# Minibinder mutations against a putative GNAT family N-acetyltransferase

This site on a putative GNAT family N-acetyltransferase from an unclassified Exiguobacterium mixes nonpolar side chains with glutamines and charged residues. A binder has to cover the former without stranding the latter away from water or a bonding partner. All structures and outcomes here came from computation, and none from an assay.

Target sequence: MQIQEPLIQHFSQLTKLYEEYLMFYNIRKPEKEISSFIQARILRRESLVWICIDDQNDEVLGFVNVYPHFSTLTLGSVWILNDLFVKESGRGKGIGKALILKVLEEATKQEIRSVHLETHHENHAAQKLYHSLNFKLNRHFLHYDYSV

Starting binder, 93 residues: GLSDEFRDALRYLVRMYGKRYLDVLYDIFLNDDLDDDDIAKELRRRFPNAPDDFIKDVQYLVGYFREEKAKAGGGADEVDDELDALVEELKRQ

Backbone model:
Amino acid sequence: MQIQEPLIQHFSQLTKLYEEYLMFYNIRKPEKEISSFIQARILRRESLVWICIDDQNDEVLGFVNVYPHFSTLTLGSVWILNDLFVKESGRGKGIGKALILKVLEEATKQEIRSVHLETHHENHAAQKLYHSLNFKLNRHFLHYDYSV
Amino acid sequence: GLSDEFRDALRYLVRMYGKRYLDVLYDIFLNDDLDDDDIAKELRRRFPNAPDDFIKDVQYLVGYFREEKAKAGGGADEVDDELDALVEELKRQ
Repeated sequence: MQIQEPLIQHFSQLTKLYEEYLMFYNIRKPEKEISSFIQARILRRESLVWICIDDQNDEVLGFVNVYPHFSTLTLGSVWILNDLFVKESGRGKGIGKALILKVLEEATKQEIRSVHLETHHENHAAQKLYHSLNFKLNRHFLHYDYSV
Repeated sequence: GLSDEFRDALRYLVRMYGKRYLDVLYDIFLNDDLDDDDIAKELRRRFPNAPDDFIKDVQYLVGYFREEKAKAGGGADEVDDELDALVEELKRQ
């Protein structure tokens, strides 16, 4: 198993994984729309993506997507770990944890102030994983949404 | 013309592998007769240590470029001119 930034040759498989990820949330989009969105984000460095590749067959087994952001309160860069997905055939092998650890390693190298994420309040497995990796629940801010 | 998607992909390739390959890439993109094996041979002839992943990415990008020229029809020369301009821009960076 190898974790790396996606190469151009990986974009087709990555698009398929994003399609599976969206379907998990009951979101169906045309493949071209998914591909265009993802490629634009990666190629322009608006998102930072790492993929897990099976060394034996070059299969992309999972991805993590990070959106760079800023914190005015610390006058520094922060990262939003926005998406994490592991292909069904890759589950139970520690790939999700390895992808998160890669993000934390890179955040440290680049002197990123903090890594933020959200998870569903009923997703107890994800909550346990993040606790085991020393993520702490933020109790100081509320998240508000407005639909346009 | 040459799409923003292709321009961004070439910039990404240069970011990943460096700009030492730009002249050979320009020659490869303009030669419509090269198949994937020909592309690999030409890259290795000029750069014997060129990574296999780089060669694979170039083969993908040649496909994109040929689609751009096909869509352009009578504007294929403009696509080639825009490629030349982009390659020269990247060399200066």

Initially, the binder's helix 1 laid Y12 against target I8, F11, I42 and L43, while its helix 4 met target L7, I8 and Q9. Each candidate was compared with the parent sequence, the best design up to that point.

## D57->H + L61->S

For D57->H + L61->S, the model expected binding to fall sharply. Binder D57 had hydrogen-bonded to the backbone of target I8 and Q9, whereas binder L61 had no steady contact. The candidate could not be placed reliably. Histidine may be a poor substitute for the carboxylate, though either mutation could have been responsible.

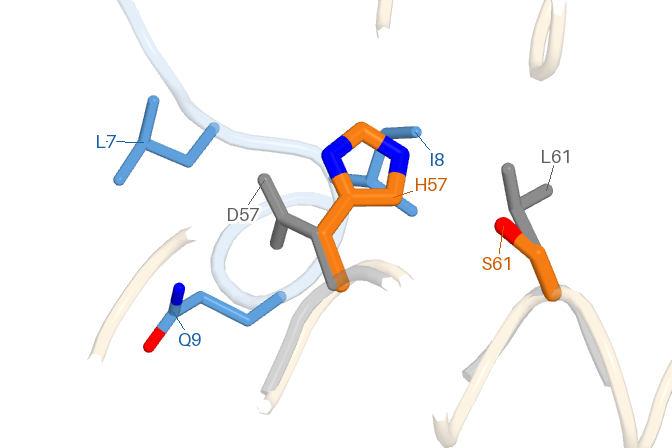
D57->H + L61->S overlaid on the parent pose near target L7, I8 and Q9, with old side chains gray, new ones orange and target residues blue. In every panel, a dashed line is a polar contact in that particular model; the text goes by what most predictions agree on, which may be fewer bonds.

## E5->V + M16->S

Predicted binding with E5->V + M16->S worsened. Before and after, binder positions 5 and 16 only grazed target L43 and L7, respectively. Binder A9 gained packing on target L43 and binder Y60 lost target Q9, an exchange that did not clearly explain the decline.

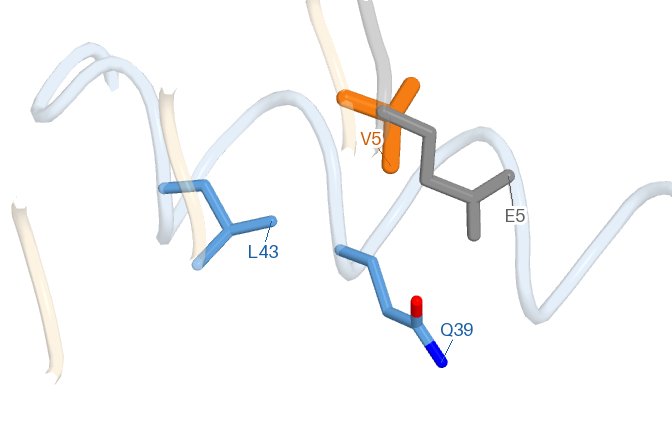
E5->V beside target Q39 and L43.

## Y17->M

The computed call for Y17->M was a steep drop in binding. Binder Y17 had only brushed target L7, yet methionine left no dependable pose. So faint a contact could not explain this; the ring may have supported the binder's fold.

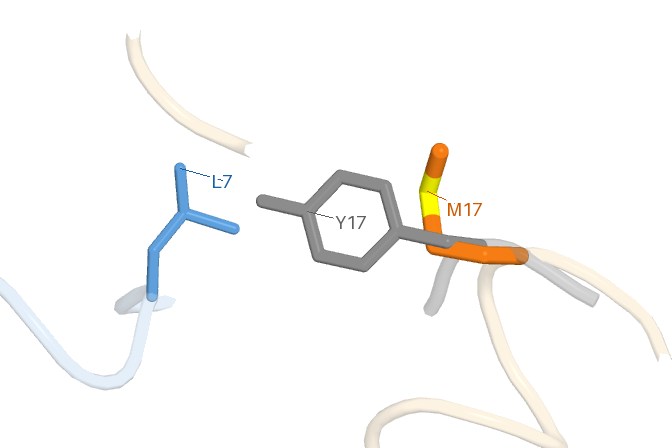
Y17->M overlaid on the parent pose near target L7.

## K56->R + L61->N

All told, the K56->R + L61->N candidate was predicted to bind much more weakly. Binder K56 had lain against target Q9 and formed a salt bridge with target D58, but the candidate found no convincing pose. Arginine kept the charge, so its different shape or the loss of nonpolar binder L61 may have mattered.

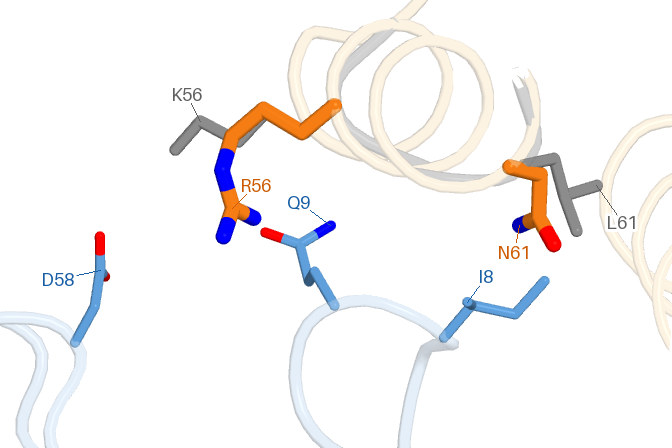
K56->R + L61->N overlaid on the parent pose near target I8, Q9 and D58.

## A9->D + M16->Y

Once A9->D + M16->Y was introduced, modelled binding became far tighter. Where methionine had grazed target L7, binder Y16 packed against target I42, L43 and R45, with a backbone hydrogen bond to R45. Binder D9 rested on target I8, which alanine had hardly reached.

The pose shifted. Binder Y12 gained target Q39 but lost its hydrogen bond to the backbone of target P6, and binder D8 lost its salt bridge to target R44. A broad ring plausibly suited the nonpolar patch, although neither mutation was tested alone. This candidate became the parent sequence.

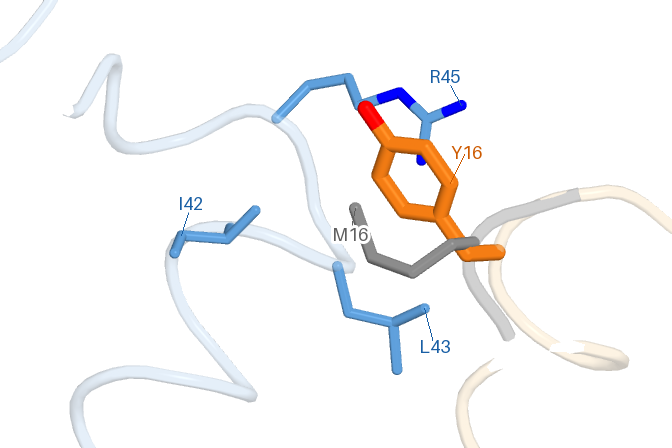
M16->Y beside target I42, L43 and R45, with the old binder overlaid on the new pose.

## Y16->R + Y60->L

For Y16->R + Y60->L, the model expected a large loss of binding. Binder Y16 had covered target I42, L43 and R45, and binder Y60 had covered target I8 and Q9. No reliable pose remained. Both rings were gone, and arginine may have been repelled by target R45.

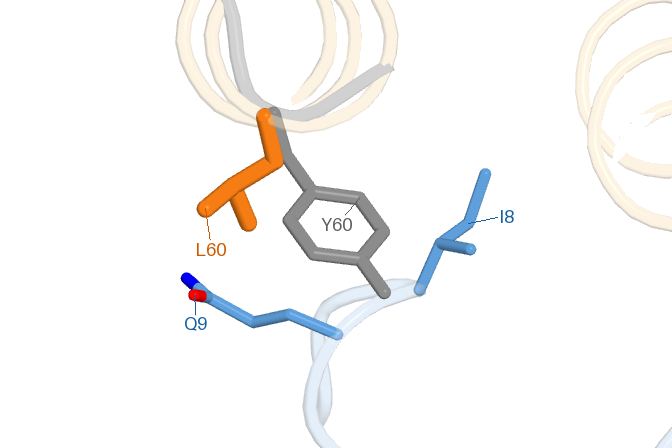
Y60->L overlaid on the parent pose near target I8 and Q9.

## Y16->D + Y60->H

Predicted binding with Y16->D + Y60->H deteriorated greatly, and the pose became uncertain. Aspartate offered a charge opposite to target R45 but little surface for target I42 and L43, while histidine offered target I8 a smaller, more polar ring. Lost nonpolar packing at either position could account for the result.

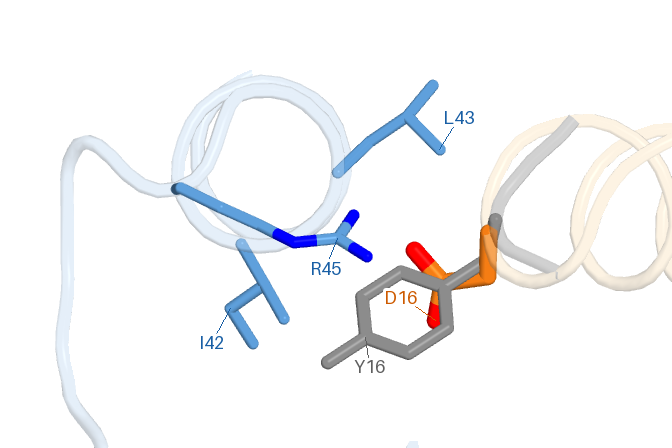
Y16->D overlaid on the parent pose near target I42, L43 and R45.

## L61->A

The model's call for L61->A was that binding went far down. In this parent, binder L61 packed against target I8; with alanine there was no trustworthy pose. Candidates with serine or asparagine here had also fared badly before that contact formed, suggesting that leucine supported the binder's own packing too.

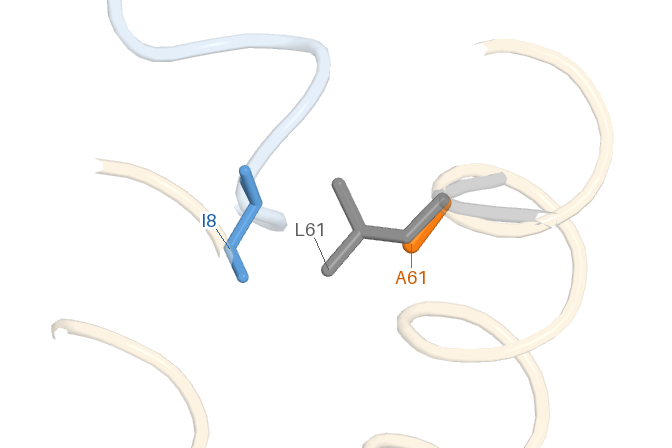
L61->A overlaid on the parent pose near target I8.

## Y12->I + R15->W

Overall, the Y12->I + R15->W candidate was expected to bind far more weakly. Binder I12 still met target I8, F11, Q39 and L43, and binder W15, like the arginine, met target L43. Elsewhere, binder Y16 lost packing on target R45, and binder D57 on target L7. Branched isoleucine or bulky tryptophan may have disturbed the fit.

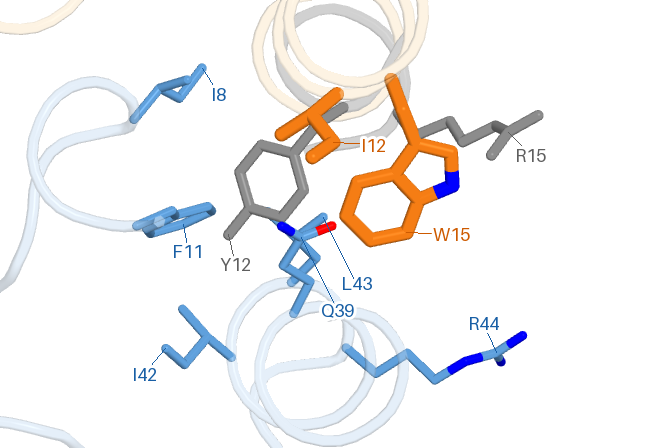
Y12->I + R15->W among target I8, F11, Q39, I42, L43 and R44.

## D9->E + Y12->I

With D9->E + Y12->I in place, the design became a much weaker binder in the prediction. Both original residues had touched target I8, and the candidate had no well-defined pose. Isoleucine at binder position 12 was again a suspect, but the longer acid at position 9 could also have contributed.

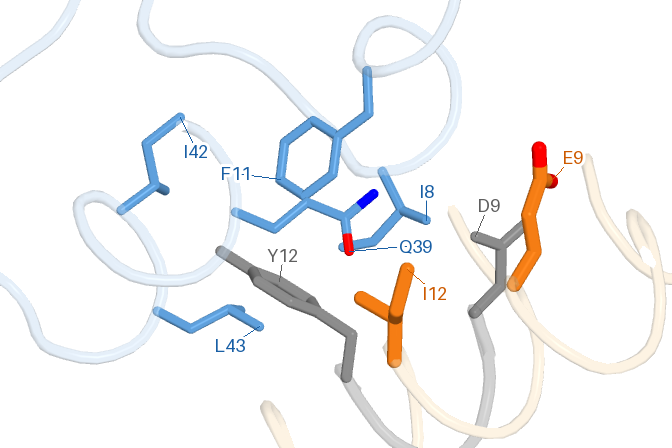
D9->E + Y12->I near target I8, F11, Q39, I42 and L43.

## L25->I

For L25->I, the model expected binding to hold about level. Neither residue at this position in binder helix 2 made steady target contact, and binder R15 lost its packing on target L43 at little apparent cost. The parent sequence was retained.

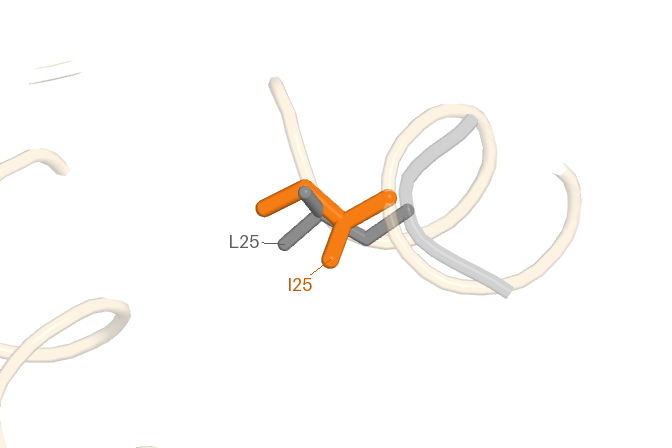
L25->I, with no target residue close enough to draw.

## Y16->H + Y60->M

Predicted binding with Y16->H + Y60->M fell steeply, leaving no credible pose. Histidine probably covered target I42 and L43 less well than tyrosine, and flexible methionine lacked a flat face for target I8 and Q9. The two effects could not be separated.

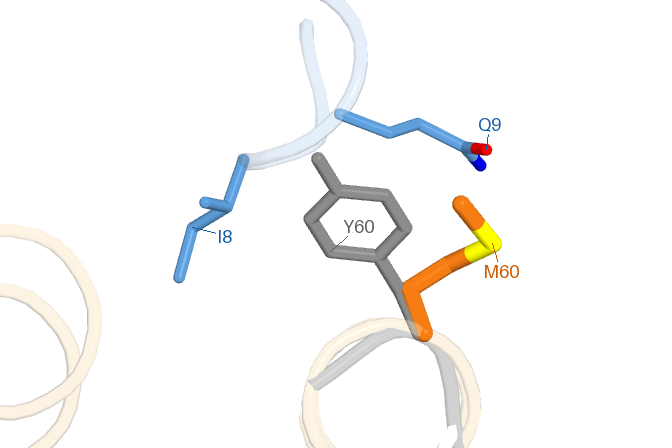
Y60->M overlaid on the parent pose near target I8 and Q9.

## D53->N

The computed call for D53->N was that binding went up. Both side chains packed against target L7, so the contacts did not explain the gain. A neutral amide may have been easier to shield from water beside leucine, or less repelled by target E5. The mutation was carried forward.

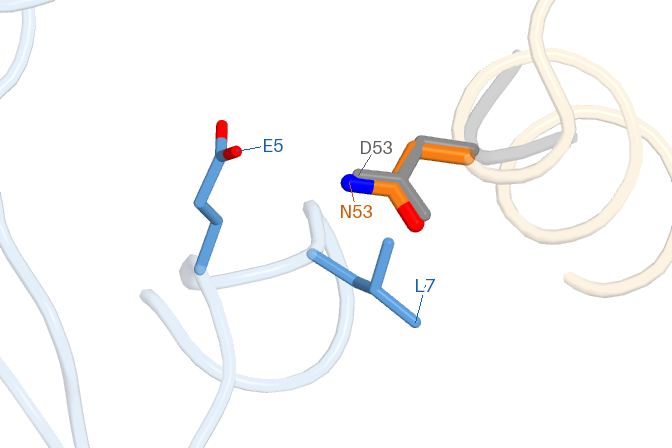
D53->N beside target E5 and L7.

## Y12->F + V87->L

On balance, the Y12->F + V87->L candidate was predicted to bind more strongly. Binder F12 kept the tyrosine's contacts with target I8, F11, Q39 and L43 and added I42, although binder D8 lost a salt bridge to target K32. Dropping the hydroxyl plausibly suited this largely nonpolar patch. Binder position 87 made no steady target contact either way, but an indirect contribution remained possible. Both mutations entered the parent sequence.

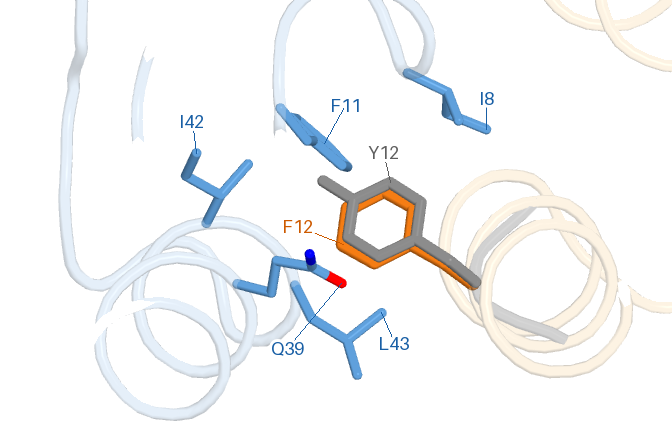
Y12->F among target I8, F11, Q39, I42 and L43.

## L13->P + Y60->F

Once L13->P + Y60->F was introduced, modelled binding became far weaker. Binder P13 lost the leucine's contact with target I8, while binder F60 still met target I8 and Q9. Binder D57 also lost target L7. Proline lacks a backbone NH and may have distorted helix 1, but a cost from phenylalanine could not be excluded.

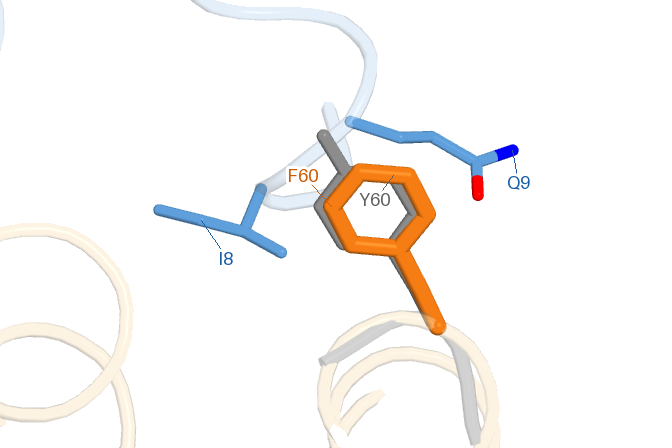
Y60->F beside target I8 and Q9.

## The resulting design

The best design carried A9->D + Y12->F + M16->Y + D53->N + V87->L. It was predicted to bind far better than the start, with a confidently modelled interface.

Final sequence: GLSDEFRDDLRFLVRYYGKRYLDVLYDIFLNDDLDDDDIAKELRRRFPNAPDNFIKDVQYLVGYFREEKAKAGGGADEVDDELDALLEELKRQ

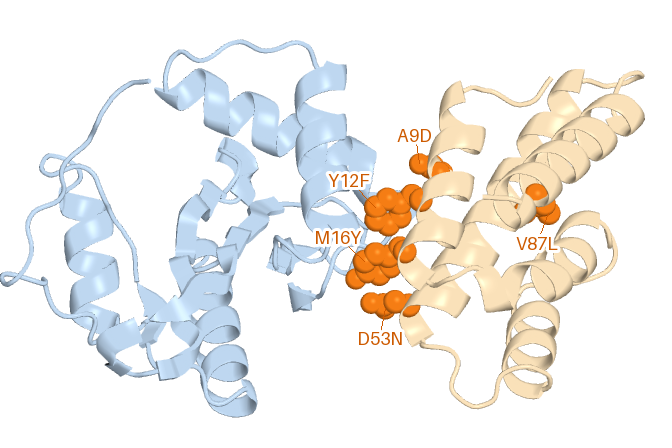
The final complex, with the target pale blue, the binder pale orange and side chains that differ from the start as orange spheres.

## What the target wants

The predictions favored aromatic side chains on binder helix 1: phenylalanine at 12 against target I8, F11, Q39, I42 and L43, and tyrosine at 16 against target I42, L43 and R45. Target I8 was the hub, also touched by binder D9, L13, D57, Y60 and L61. On helix 4, the favored design had neutral N53 and K56 beside target L7, D57 hydrogen-bonding to the backbone of target I8, Y60 over target Q9, and a full-sized nonpolar residue at 61.

The clearest binder mutations to avoid were Y17->M and L61->A, each sharply unfavorable alone in the model. The predictions also argued against isoleucine at 12, proline at 13 and replacing the tyrosines at 16 and 60, although that evidence came only from paired mutations.